Mutations in a minibinder against a Bacteroidota shikimate kinase

Target, shikimate kinase: MKIFLVGFMGSGKTTLGKRLAAKLDWNFIDLDISIEAHTGQTIPDYFKTHGETLFREMERVVLQTGHYPDNTIIATGGGAPCYFDNMDWMKTQGIVVYISLSPADLAARLDRSEEDRPVLQGYKGDALIGFIAGKLSEREPHYLQANIILSGRALSATKLWKAIDQHK

Starting binder, 74 residues: MSEFEKLKEEFKALIKMIKKGSKLPEVEKAFKEAFAKLKELQKKNPPDNKDLIDVRRDFFKLFNLRVKYKEKNQ

The site was a largely helical surface of the target, centered on Met58, Val61 and Val62 and bordered by polar residues including His38, His50, Glu57, Arg60, Gln64 and Thr65. The binder faced it with its second and third helices. All structures and outcomes here were computed, and none came from an assay. Each trial mutated the incumbent, the best binder up to that point.

1. R56Q replaced a helix 3 arginine that lay against target Thr65 and hydrogen-bonded to its backbone. The mutation was predicted to be severely damaging. No reliable pose emerged, so the cause was uncertain, though glutamine may have been a poor partner for Thr65.

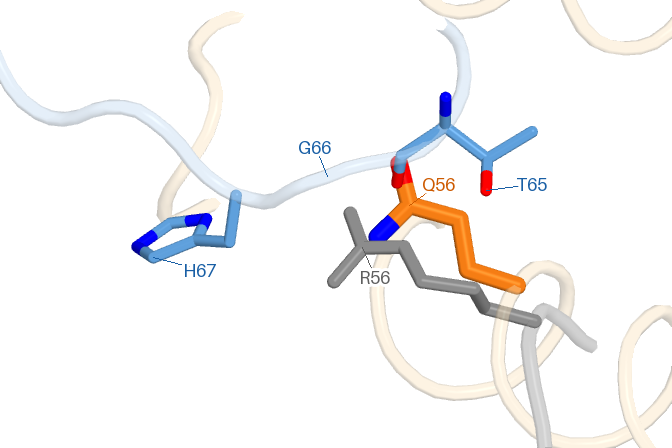
R56Q near target Thr65, Gly66 and His67, with the old side chain gray, the new one orange and target residues blue. Throughout, dashed lines are the polar contacts of just the one model drawn; the text follows the consensus of the predictions, so the two can differ.

2. E71H altered a helix 3 glutamate that hydrogen-bonded to target His50 and touched Leu54. Predicted binding was essentially unchanged, and the incumbent stayed. The histidine kept the hydrogen bond and rested against His50, while binder Lys70 gained contact with target Leu54. The bond apparently did not require a negative charge.

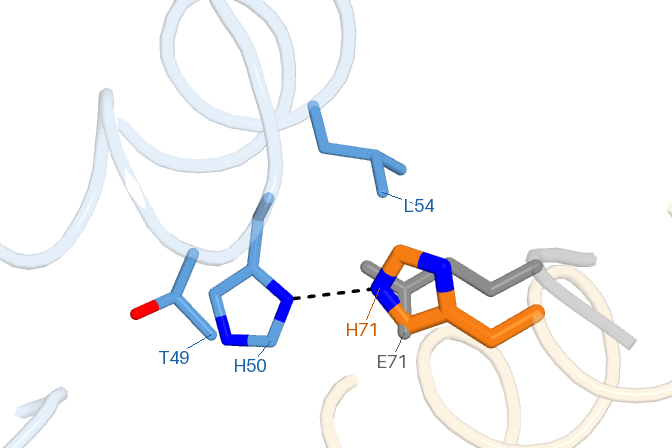
E71H beside target Thr49, His50 and Leu54.

3. F63Y/R66A/E71D changed three helix 3 residues. Phe63 had packed against target Glu57, Met58 and Val61, Arg66 had formed a salt bridge with Glu57, and Glu71 had contacted His50 and Leu54. The variant ranked far lower and had no dependable pose. A hydroxyl near nonpolar residues, a lost charge pair or a shorter acid could each have contributed.

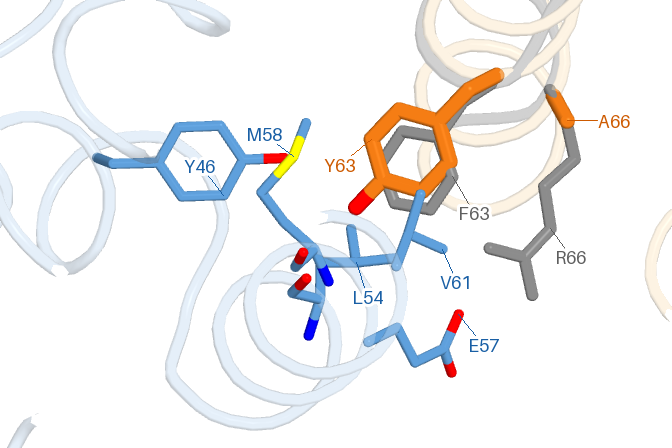
F63Y and R66A in superposition, with target Leu54, Glu57, Met58 and Val61.

4. I18M/L52A/E71H combined changes at Ile18 in helix 1 and Leu52 in helix 3, neither in steady contact with the target, with the histidine from trial 2. Predicted binding was greatly improved, and all three were carried forward. Met18 and Ala52 also made no steady contact, and His71 only grazed target His50 and Leu54. Target Gln64 lost its packing with binder Phe35 and its backbone hydrogen bond with Gln42. These contacts did not explain the gain. Since E71H alone had been neutral, the other mutations may have acted through the binder's fold, separately or in combination.

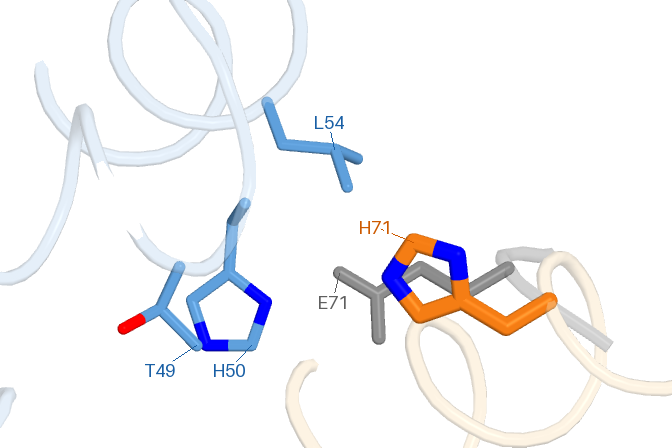
E71H of the triple variant, with target Thr49, His50 and Leu54.

5. F60L exchanged a helix 3 ring that sat against target His38, Met58, Val61 and Val62. It underperformed in silico. Leucine retained only the His38 contact, suggesting that it was too small to cover the nonpolar patch.

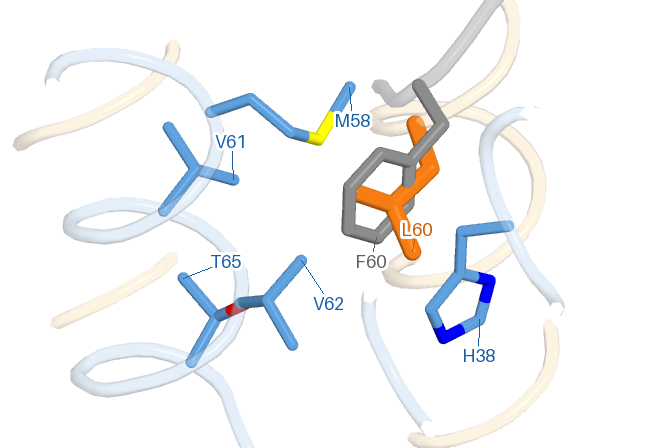
F60L among target His38, Met58, Val61 and Val62.

6. F59E/F60Y/V67I altered Phe60 along with two helix 3 neighbors: Phe59, which touched target Val61, and Val67, which touched His50 and Leu54. The set was computed to be highly unfavorable, and no pose could be trusted. Placing a carboxylate and a hydroxyl against nonpolar surface was plausibly costly, but no mutation was isolated.

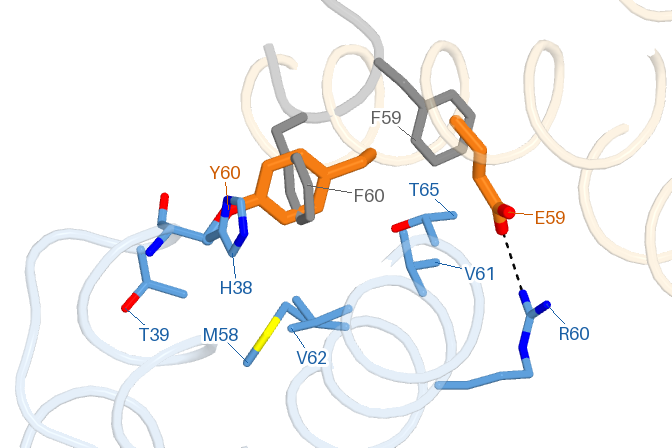
F60Y and F59E near target His38, Met58, Arg60, Val61 and Val62.

7. K70I replaced a helix 3 lysine that, in the incumbent, only brushed target Leu54 and Glu57. It was predicted to be advantageous and was adopted. Isoleucine made just a faint contact with Leu54. A compact nonpolar side chain may have suited that neighbor better than a flexible charged one, although the contacts offered little evidence.

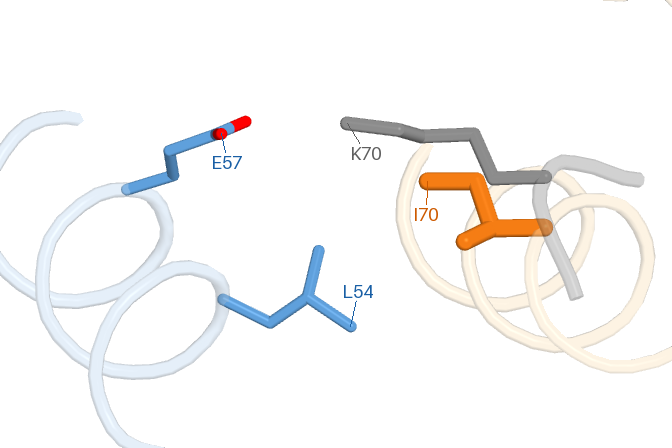
K70I beside target Leu54 and Glu57.

8. K39N/F60Y/V67Y shortened Lys39 in helix 2, which had packed against and hydrogen-bonded to target Gln64. It also put tyrosines where Phe60 met the nonpolar patch and Val67 met target His50 and Leu54. Predicted binding was sharply reduced, with no credible pose. F60Y was shared with trial 6, which made its hydroxyl a suspect without establishing the cause.

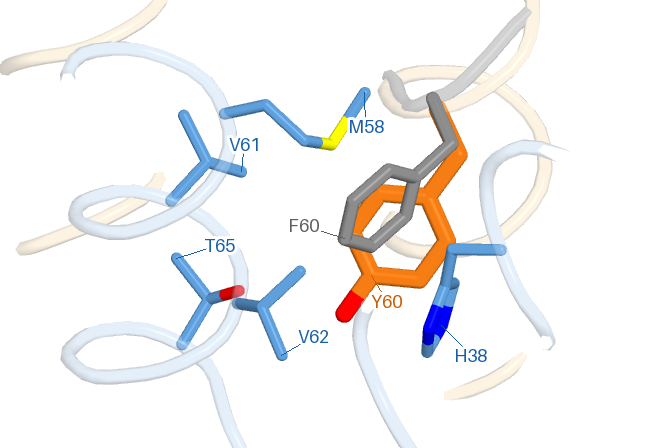
F60Y in superposition, with target His38, Met58, Val61 and Val62.

9. P47F/R56E/F60W changed Phe60, the loop residue Pro47, which contacted target His67, and Arg56, which by then hydrogen-bonded to target His38 and Thr65. The variant ranked much lower. Trp60 kept the phenylalanine's partners, Phe47 touched His67 without the former backbone hydrogen bond, and Glu56 left His38 and Thr65 to bond with His67. Farther along helix 3, Phe63 lost contact with target Glu57, and Val67 with Leu54. The added bulk or reversed charge may have unseated the helix.

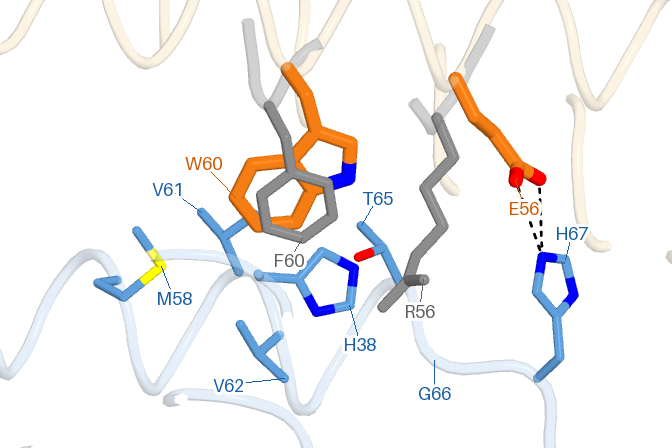
F60W and R56E near target His38, Met58, Val61, Thr65 and His67.

10. R56V substituted a small nonpolar residue for the arginine bonded to target His38 and Thr65. It was predicted to be tolerated, with no clear gain, and was not kept. Valine lost the hydrogen bonds but still lay against Thr65. Binder Lys39 gained a salt bridge with target Asp85, while Phe35 lost contact with Thr65. Arginine's hydrogen bonds thus seemed dispensable here, and nonpolar packing may have sufficed. Glutamine's poor showing in an earlier background remained unexplained.

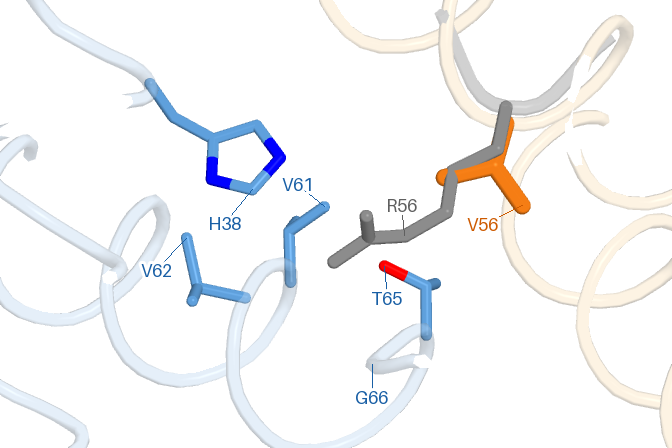
R56V near target His38, Val62 and Thr65.

11. R66M removed the charge that paired with target Glu57. This was computed to be strongly unfavorable. Methionine made no steady contact, and binder Glu28 no longer sat near Glu57. Relief of that like-charge encounter evidently did not compensate, suggesting that the salt bridge was an important anchor.

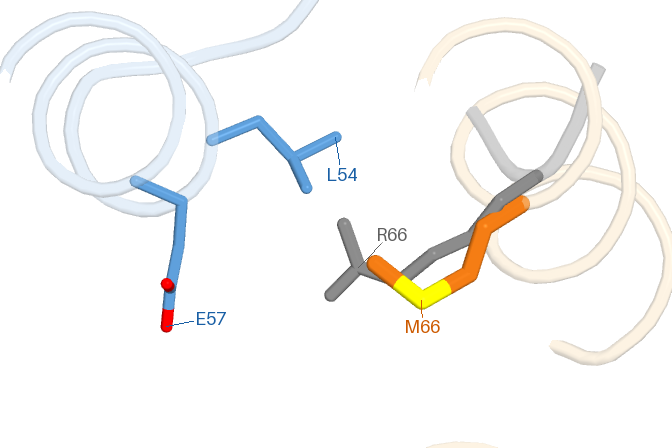
R66M beside target Leu54 and Glu57.

12. R56E/R66K/V67T changed the helix 3 residues that contacted target His38 and Thr65, Glu57, and His50 and Leu54, respectively. The variant underperformed badly in silico and took a different pose. Glu56 and Lys66 had no steady partners, while Thr67 hydrogen-bonded to target His167 and the backbone of Asn147. Keeping a positive charge at position 66 did not hold the original site, though any of the mutations could have caused the move.

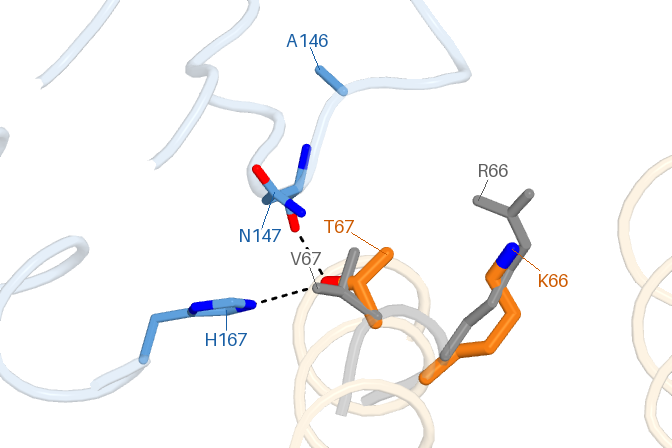
V67T and R66K in superposition, with target Ala146, Asn147 and His167.

13. I70F enlarged the isoleucine that lightly touched target Leu54. Predicted binding was greatly reduced. The ring packed more fully against Leu54, so lost contact there was not the explanation. Its size or shape may have fitted this edge poorly.

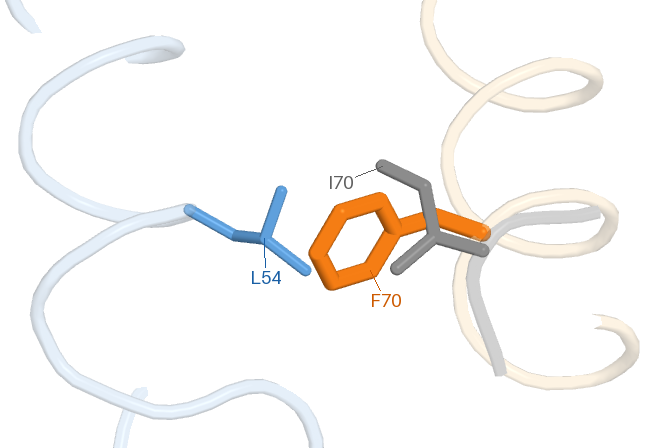
I70F beside target Leu54.

14. F60G deleted the side chain covering target His38, Met58, Val61 and Val62. The change was predicted to be very damaging and left no well-defined pose. The effect exceeded that of leucine, consistent with a need to fill this patch, and glycine may also have weakened the helix.

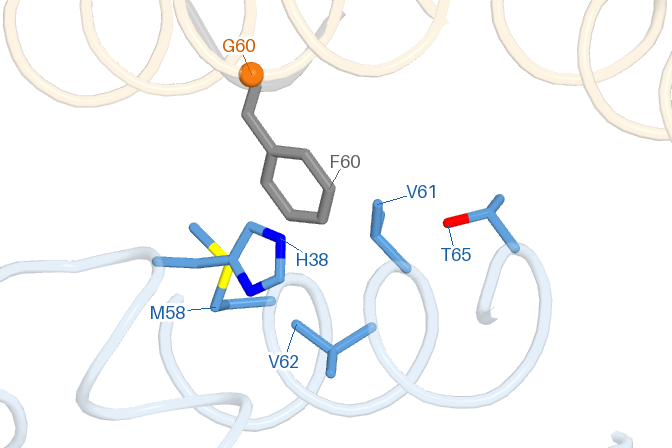
F60G in superposition, with target His38, Met58, Val61 and Val62.

15. K32E reversed the charge of a helix 2 lysine with no steady target contact. The variant outperformed the incumbent in silico and replaced it. Glu32 formed a salt bridge with target Arg60, which probably outweighed its proximity to the like-charged target Glu57.

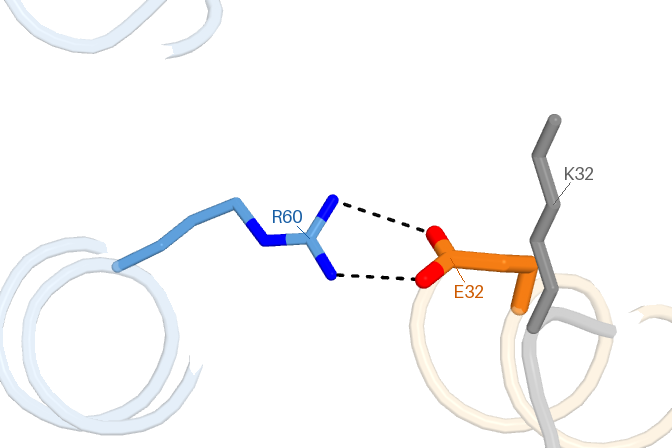
K32E beside target Arg60.

The best design carried I18M/K32E/L52A/K70I/E71H, ranked far above the start and had a confidently predicted interface.

Final binder: MSEFEKLKEEFKALIKMMKKGSKLPEVEKAFEEAFAKLKELQKKNPPDNKDAIDVRRDFFKLFNLRVKYIHKNQ

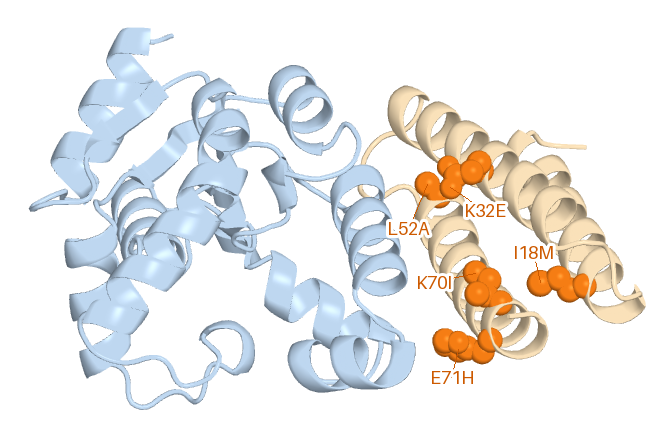
The final complex, with the target pale blue, the binder pale orange and the side chains that differ from the start as orange spheres.

The predictions favored a nonpolar center flanked by complementary charges. Binder Phe60 covered target His38, Met58, Val61 and Val62, supported by Phe35, Phe59 and Phe63 around Val61, although those three were never tested singly. On the binder, the preferred charges were Arg66, facing target Glu57, and Glu32, facing target Arg60. At the edges, position 56 accepted arginine or valine against target Thr65, position 70 favored isoleucine near Leu54, and position 71 accepted glutamate or histidine near His50. Met18 and Ala52 belonged to the largest gain, for reasons left unresolved.

The predictions argued against shrinking Phe60, removing the charge of Arg66, and placing glutamine at 56 or phenylalanine at 70. Tyrosine or tryptophan at 60, glutamate at 56 and replacements of Val67 appeared only in poorly ranked combinations, so the case against each was weaker.